Engineer: What surface does this antibody Fv cover on the Leptomonas DUF306 domain-containing protein?

Target: MKMSILFDKYNVEEFDSAPFTEHATVVFTKGEIGMMGLHAKVANVMSGDLHDQNHVLKGLVISTMMYGTETQMELERALSHGCDSGMAYKLRGGKVTLTTDSHTIVLTPQ

Starting Fv: VH: EVKLQESGPSLVKPSQTLSLTCSVTGDSITLGDWSWIRQFPGNRLEYMGFVDDDGDTNYNPSLKSRISITRDTSKNQYYLDLNSVTTEDTAVYYCANWLRGYWGQGTTVTVSS VL: DIELTQSPATLSVTPGNSVSISCRASQSFTNIYQQRSLFWYQQKSHESPRLLIKYLSSLGSGIPSRFSGSGSGTDFTLSINSVETEDLAVYFCQQYAYGLLTFGGGTKLEIK

A model of the two together, with the target as the first chain:
């Protein structure tokens, strides 16, 4: 069931329906009971613990303080805000689509 | 249950290379960051470096000229090599995934003639 | 490099009383995502560090609610409400906001 189907390493393929041309990865791992670990590499390293409530991922994340391109920083803001406010997820054809209140992020398995 | 276990020599002579192995069970080292952290006499903790999910490394700048962290994903092991050791490298060496709170038991390494 | 300075270095307390341990960063953490990188560890004699507080203020697995973390900017605090005898340990803060993991020097909690 459930969050464990997401455990894998992904590339960010799309951001807001456009190809994401910079290299960015998202890893979902087994966490503590009822939780899933997040580890993302964009310009910064972003890490956290997420829980799943009715197909919405939510939880606490941390991030390093490095500068990146505006495109990288936009994705990082979308991920960090999405973790705080909730990201609906959909798994289809091996791809994971994360939907926040204002953004979409498409992840493909490596 | 995730377990980390350090192995290697307990005594190394000055100028030699300290080589340690971390064996990980219960999780894959291809997911997340896997680190070496040492603790000196007097309790001070020092981050040494990690190998990430891509096999890339991040090293403490103070050690950058002497340290190498590598991995073997088929054995689910990662390794520390610290070159040109001195008595100041005497410490307890831990392998750890600090973000997830996984620490090995630690292995004491003494650098002495 | 971020330097974390813990105070006091040693603290002696009677069981049942409450204590606070300070961790001061040499540079300010600019937002919550960096402040959340402030973790606390408990280390008892002859044991590995144990994750006590993660993400600034969240309890680690199996950690009693008498432990709490707080802070912002440069000033962070571990609080232990109603100290128990098993709390005898060294406590460390740790951060990762600047891409280099650094630890405080530790605070030794002694029980009277």
């Amino acid at each position: 069931m459930k969050m464990s189907i997401l455990f894998d390493k992904y590339n960010v393929e799309e951001f807001d329906s456009a190809p994401f041309t910079e290299h960015a990865t998202v890893v979902f791992t087994k966490g503590e009971i009822g939780m899933m670990g997040l580890h993302a590499k964009v310009a910064n390293v972003m890490s956290g613990d997420l829980h799943d409530q009715n197909h919405v991922l939510k939880g606490l994340v941390i991030s390093t303080m490095m500068y990146g391109t505006e495109t990288q920083m936009e994705l990082e803001r979308a991920l960090s805000h999405g973790c705080d406010s909730g990201m609906a997820y959909k798994l289809r054809g091996g791809k994971v689509t994360l939907t926040t209140d204002s953004h979409t992020i498409v992840l493909t398995p490596q | 249950e995730v377990k980390l276990q350090e192995s290697g020599p307990s005594l190394v002579k000055p100028s030699q290379t300290l080589s340690l192995t971390c064996s990980v069970t219960g999780d894959s080292i291809t997911l997340g960051d896997w680190s070496w952290i040492r603790q000196f006499p007097g309790n001070r903790l020092e981050y040494m470096g990690f190998v990430d999910d891509d096999g890339d490394t991040n090293y403490n700048p103070s050690l950058k000229s002497r340290i190498s962290i590598t991995r073997d994903t088929s054995k689910n092991q990662y390794y520390l090599d610290l070159n040109s050791v001195t008595t100041e490298d005497t410490a307890v060496y831990y392998c750890a995934n600090w973000l997830r709170g996984y620490w090995g038991q630690g292995t004491t390494v003494t650098v002495s003639s | 490099d971020i330097e974390l300075t813990q105070s006091p270095a040693t603290l002696s307390v009677t069981p049942g009383n409450s204590v606070s341990i300070s961790c001061r960063a040499s540079q300010s953490f600019t937002n919550i995502y960096q402040q959340r990188s402030l973790f606390w560890y408990q280390q008892k004699s002859h044991e590995s560090p144990r994750l006590l507080i993660k993400y600034l203020s969240s309890l680690g697995s199996g950690i009693p609610s008498r432990f709490s973390g707080s802070g912002s900017g440069t000033d962070f605090t571990l609080s232990i409400n109603s100290v128990e005898t098993e709390d005898l340990a060294v406590y460390f803060c740790q951060q990762y906001a600047y891409g280099l993991l650094t630890f405080g020097g530790g605070t030794k909690l002694e029980i009277k």

Analyst: Mostly strands. The heavy chain (HC) covers the target's Lys9, Val27, His39 and Lys41. The light chain (LC) covers Asp49 and Leu60 through Met65, and reaches a helix at Asp84. Binder residues carry HC or LC, all others are the target's, and numbering is sequential along each chain. All structures and binding outcomes here are computed, not measured.

Engineer: LC S37M with LC G99F: good idea or bad idea for binding?

Analyst: Bad idea; predicted binding drops sharply. LC Ser37 rests against Ile62, and LC Gly99 grazes Thr64. The mutant cannot be placed reliably, so crowding is only a guess, and neither substitution can be singled out.

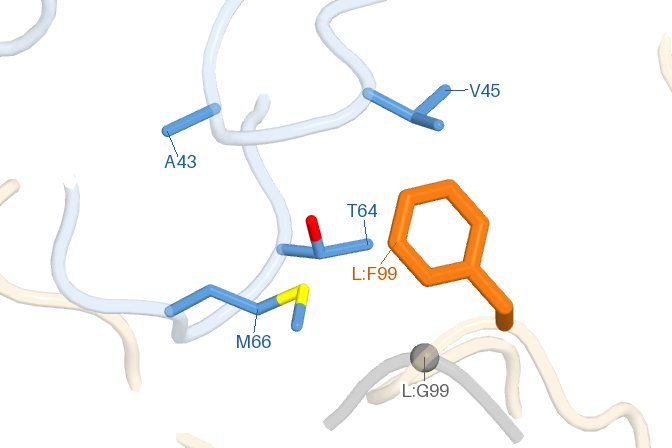
LC G99F near Val45, Thr64 and Met66, with the old side chain gray, the new one orange and target residues blue. The close-ups each come from a single predicted structure, whose polar contacts are dashed; the discussion ignores those that don't recur across predictions.

Engineer: How would you describe the impact of LC Y96F?

Analyst: Negligible, the prediction says. The ring keeps its contact with Thr64 and adds Val45, so the hydroxyl seems dispensable. The starting design remains the current lead.

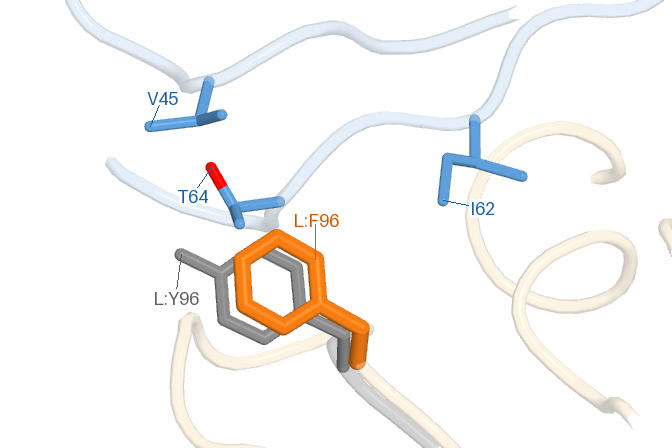
LC Y96F with Val45, Ile62 and Thr64.

Engineer: Assess whether HC L99F damages binding.

Analyst: It doesn't; predicted binding improves. In CDR-H3, leucine touches only Ser47, whereas phenylalanine also reaches Gly48 and Ile62. The ring probably buries more surface, since glycine leaves room for it. LC Lys54 loses its salt bridge to Glu32, but this mutant becomes the current lead.

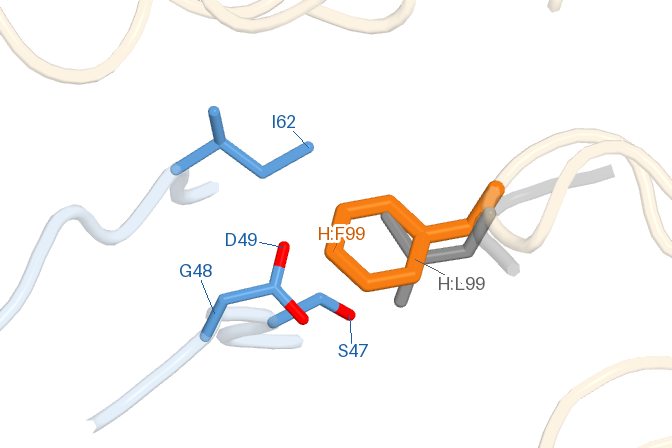
HC L99F with Ser47, Gly48 and Ile62.

Engineer: Is the mutant with HC D33E and LC G99L a better binder than the current lead?

Analyst: Yes, it's predicted to be better, and both carry forward. HC Glu33 touches and hydrogen-bonds to His39, as aspartate does. LC Leu99 lies against Val45, Thr64 and Met66, where glycine only skims Thr64. Covering that largely nonpolar patch may help, though the two effects aren't separated.

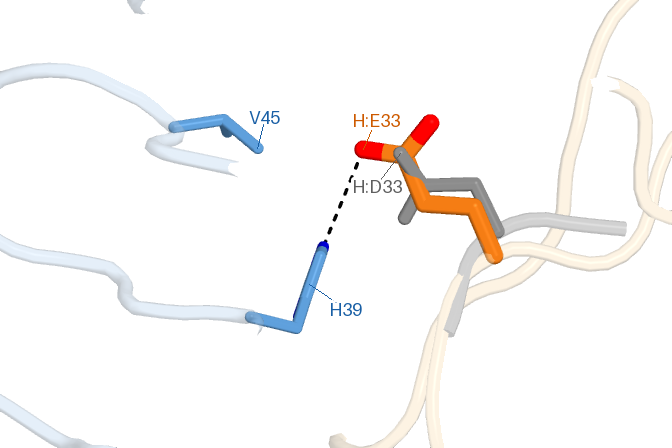
HC D33E with His39 and Val45.

Engineer: Before I order HC F99W with LC K54R, does the pair hurt binding?

Analyst: Yes, predicted binding suffers badly. In the current lead, HC Phe99 sits on Ser47, Gly48 and Ile62, and the framework's LC Lys54 pairs with Asp49. Both replacements are bigger and may not fit, but there is no dependable structure to confirm that.

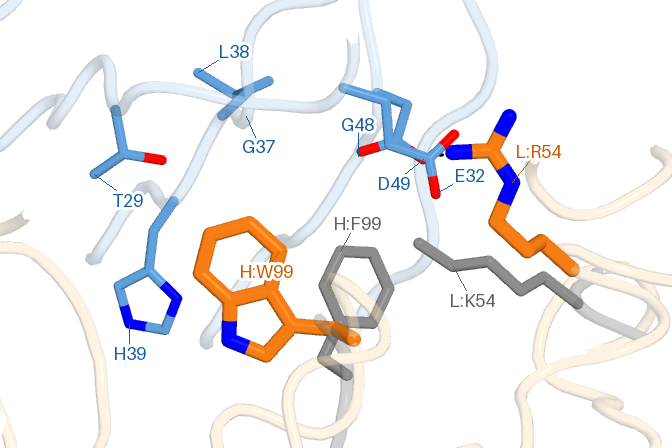
HC F99W and LC K54R with Glu32, His39, Gly48 and Asp49.

Engineer: LC Y55W: good idea or bad?

Analyst: Bad; modelled binding falls steeply. LC Tyr55, in CDR-L2, contacts Asp49 and Leu60 through Ile62, hydrogen-bonding to the Asp49 side chain and the backbones of Asp49 and Leu60. Tryptophan may be unable to reproduce that network, though this mutant's placement is uncertain.

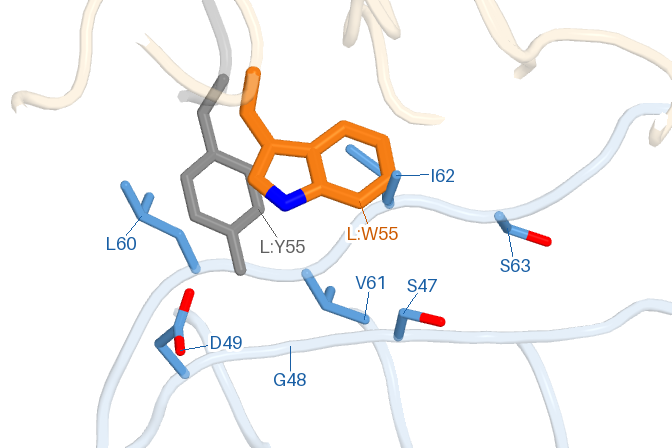
LC Y55W laid onto the earlier design's pose, with Asp49, Leu60 and Ile62.

Engineer: What impact does LC S61Y have?

Analyst: Next to none is predicted. Serine touches Glu32, and tyrosine adds Ile33, apparently too little to matter. The current lead stays.

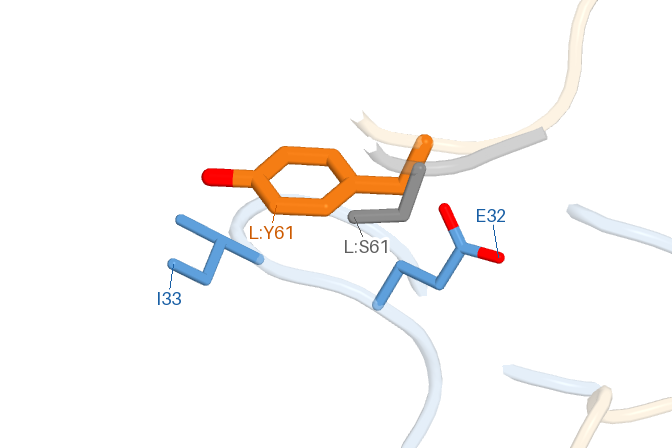
LC S61Y with Glu32 and Ile33.

Engineer: Assess whether HC L31F with HC D54Y damages binding.

Analyst: It doesn't; computed binding improves, and both join the current lead. HC Phe31 keeps Val27 and Thr29 and adds Asp8 and Lys9. HC Tyr54 trades salt bridges with Lys9 and Lys41 for packing against both lysines, Thr25, Val27 and Gln110, plus a hydrogen bond to Gln110. Lysine's long hydrocarbon stem can support a ring, which may repay the lost charge pairing.

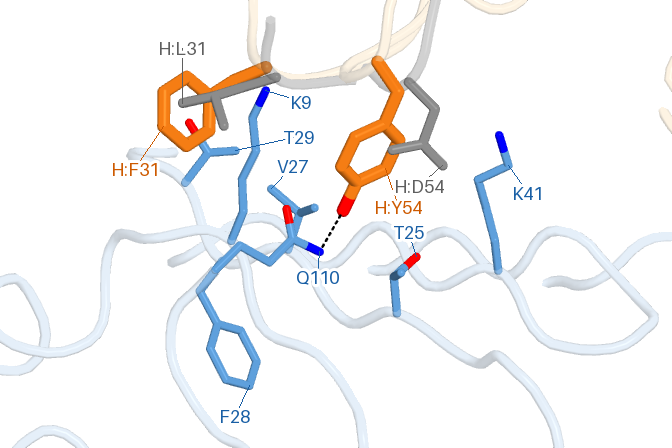
HC D54Y and HC L31F with Lys9, Val27, Lys41 and Gln110.

Engineer: Is the HC D52L version a better binder?

Analyst: No, it's predicted to be far poorer. HC Asp52, in CDR-H2, forms a salt bridge with Lys41, while leucine finds no lasting contact. The hydrogen bond from HC Glu33 to His39 goes too. This charge pair appears important, perhaps more so with HC Asp54 already gone.

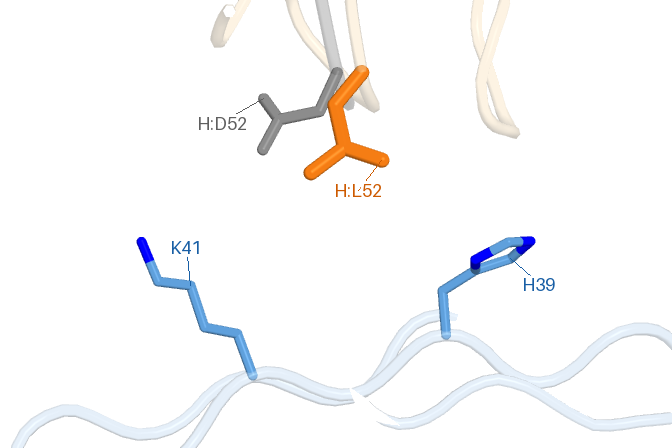
HC D52L with His39 and Lys41.

Engineer: Before I order LC Y55W on this newer lead, does it hurt?

Analyst: Yes, modelled binding suffers greatly. Tryptophan still covers Asp49 and Leu60 through Ile62 and bonds to the Asp49 side chain, but both of tyrosine's hydrogen bonds to the target backbone vanish. Packing alone seems a poor replacement for them.

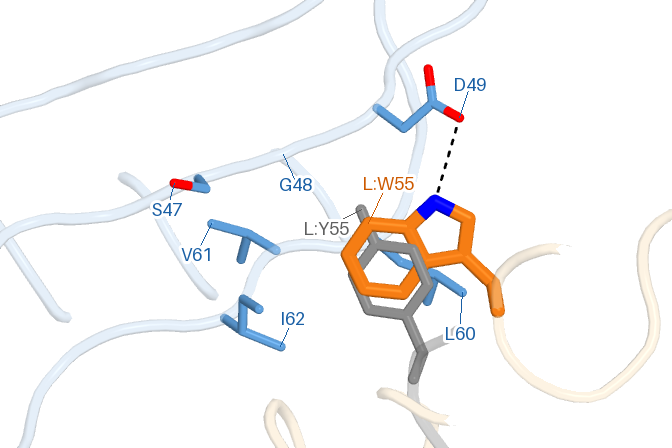
LC Y55W with Gly48, Asp49, Leu60 and Ile62.

Engineer: LC S61T: good idea or bad?

Analyst: Neither, really; predicted binding holds steady. Threonine turns serine's simple contact with Glu32 into a hydrogen bond, while LC Tyr96 loses touch with Ile62. A bond that competes with water may gain little. The serine stays.

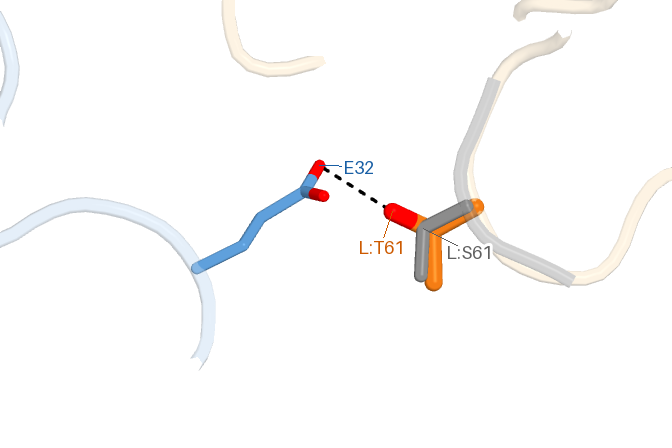
LC S61T with Glu32.

Engineer: How would you describe the impact of HC E33Q with LC Y55W?

Analyst: Strongly negative, by prediction. HC Gln33 leaves His39 for Val45, and LC Trp55 keeps Leu60 through Ile62 but loses Asp49 and all of tyrosine's hydrogen bonds. LC Y55W is very costly alone, so this says little about the glutamine.

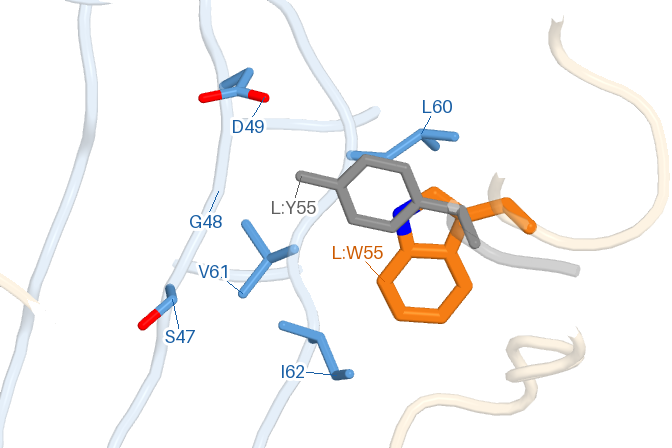
LC Y55W with Asp49, Leu60, Val61 and Ile62.

Engineer: Assess whether LC S61E with LC A97P damages binding.

Analyst: It doesn't; computed binding is stable, and neither is adopted. LC Pro97 preserves alanine's packing and backbone hydrogen bond with Met65. LC Glu61 still touches Glu32 despite their like charges, so that position seems tolerant.

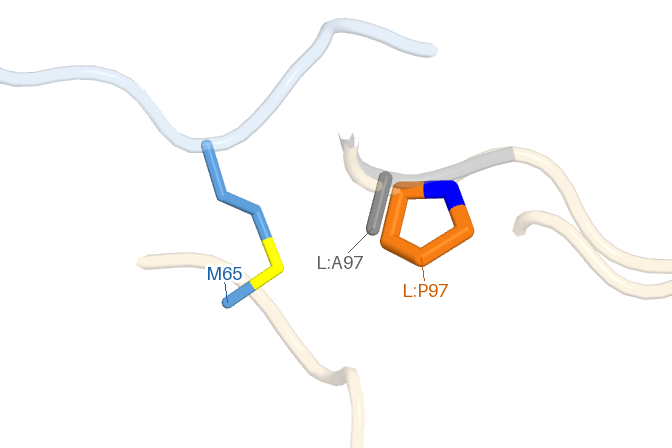
LC A97P with Met65.

Engineer: Does HC F99T with LC R36V make a better binder than the current lead?

Analyst: No, a much poorer one is predicted. HC Thr99 holds none of the ring's contacts with Ser47 through Asp49 or Ile62. At LC position 36, arginine and valine both merely brush Ile62 in this comparison. Losing the ring is a plausible cause, but the valine may contribute.

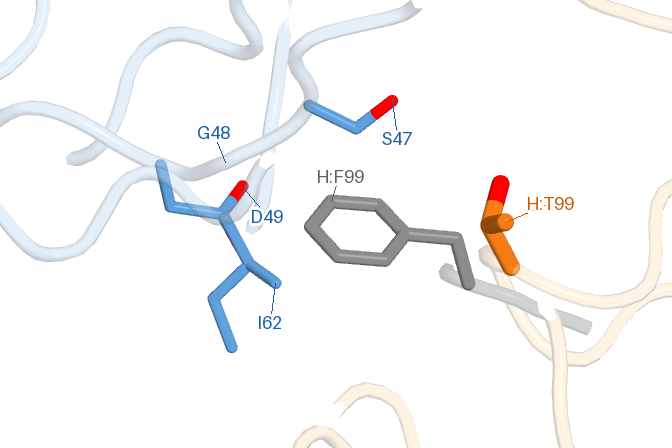
HC F99T with Ser47, Gly48, Asp49 and Ile62.

Engineer: Before LC Y98Q goes on the order sheet, does it hurt binding?

Analyst: No, it's predicted to help, and it joins the current lead. In CDR-L3, tyrosine leans on Met65, whereas glutamine hardly reaches Thr64 and Met65, which doesn't explain the gain. The effect may be indirect: LC Tyr33 gains contact with Val61 and a backbone hydrogen bond with Ser63, although other contacts are lost.

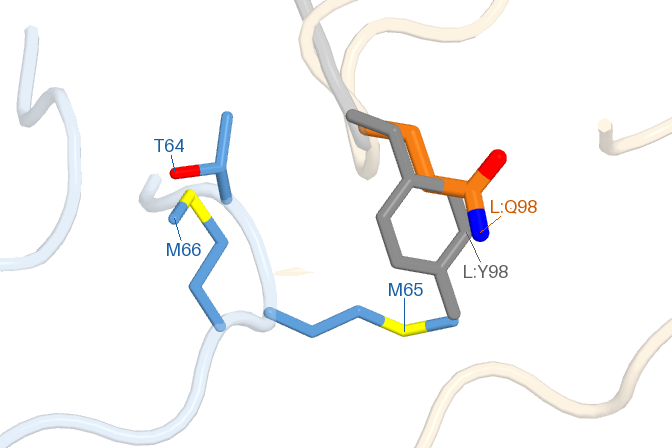
LC Y98Q with Thr64, Met65 and Met66.

Engineer: HC E33Y with LC Y33I: good idea or bad?

Analyst: Bad idea; expected binding drops. HC Tyr33 still touches His39, but the hydrogen bond moves to Ser47. LC Ile33 keeps the backbone bond with Ser63 and contact with Ser80, yet loses Val61, His81 and the hydrogen bond to Asp84. Either the altered bonding at His39 or the reduced reach along the helix could be responsible.

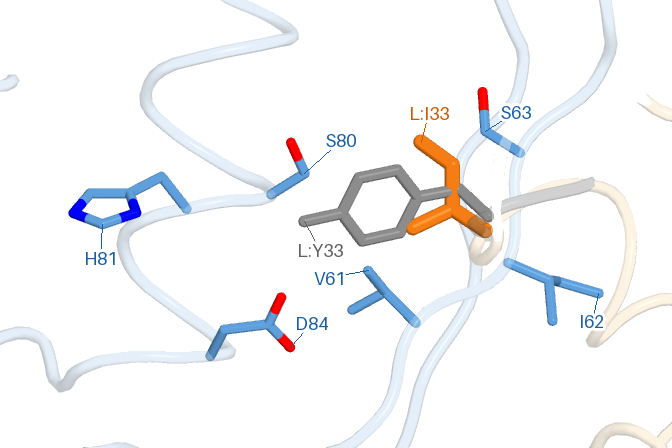
LC Y33I with Ser63, Ser80, His81 and Asp84.

Engineer: What is the impact of the reversion HC F31L?

Analyst: Negligible in the prediction, so phenylalanine stays. Leucine keeps Thr29 and gives up Lys9 and Val27 at no evident cost. That suggests HC D54Y supplies most of the earlier paired gain.

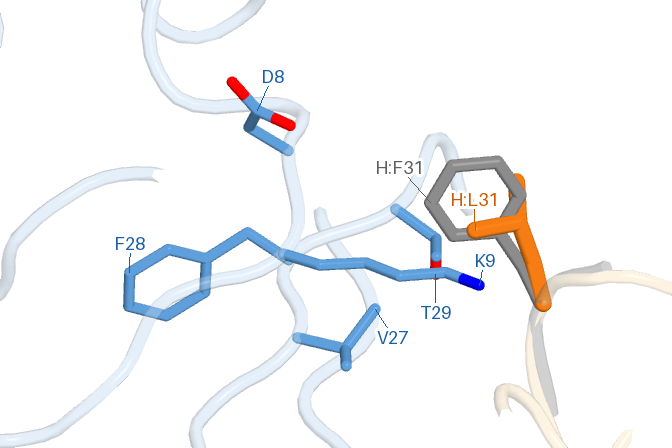
HC F31L with Lys9, Val27 and Thr29.

Engineer: Which design is best overall?

Analyst: The one carrying HC L31F, D33E, D54Y and L99F with LC Y98Q and G99L. It is predicted to bind far better than the start, and its interface is modelled with confidence.

Final Fv: VH: EVKLQESGPSLVKPSQTLSLTCSVTGDSITFGEWSWIRQFPGNRLEYMGFVDDYGDTNYNPSLKSRISITRDTSKNQYYLDLNSVTTEDTAVYYCANWFRGYWGQGTTVTVSS VL: DIELTQSPATLSVTPGNSVSISCRASQSFTNIYQQRSLFWYQQKSHESPRLLIKYLSSLGSGIPSRFSGSGSGTDFTLSINSVETEDLAVYFCQQYAQLLLTFGGGTKLEIK

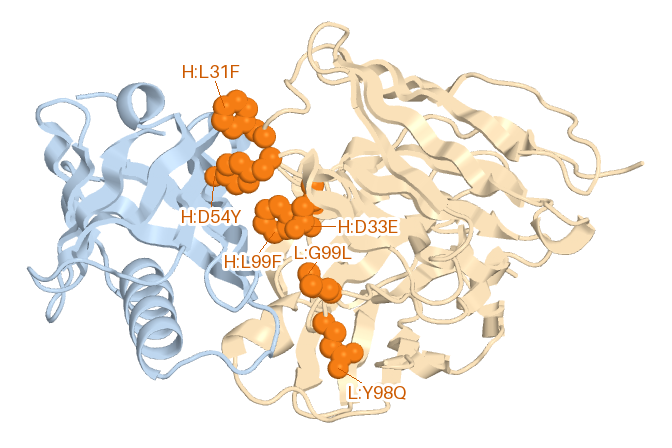
The whole final complex, with the target pale blue, the binder pale orange and side chains that differ from the start as orange spheres.

Engineer: What does this target want from a binder?

Analyst: The predictions favor particular rings in particular places: HC Phe99 over Ser47, Gly48 and Ile62, HC Tyr54 against Lys9 and Lys41, and LC Tyr55 hydrogen-bonding at Asp49. They also favor an acid at HC position 52 for Lys41, and glutamine over tyrosine at LC position 98.

On evidence from paired substitutions only, they favor HC Glu33 at His39, nonpolar LC Leu99 at Val45, and LC Tyr33 reaching the helix. HC position 31 and LC positions 61, 96 and 97 accept the alternatives tried.

The clearest things to avoid are tryptophan at LC position 55 and leucine in place of HC Asp52. The pairs that enlarge or shrink HC Phe99 are also strongly disfavored, as is adding bulk through LC S37M and LC G99F together.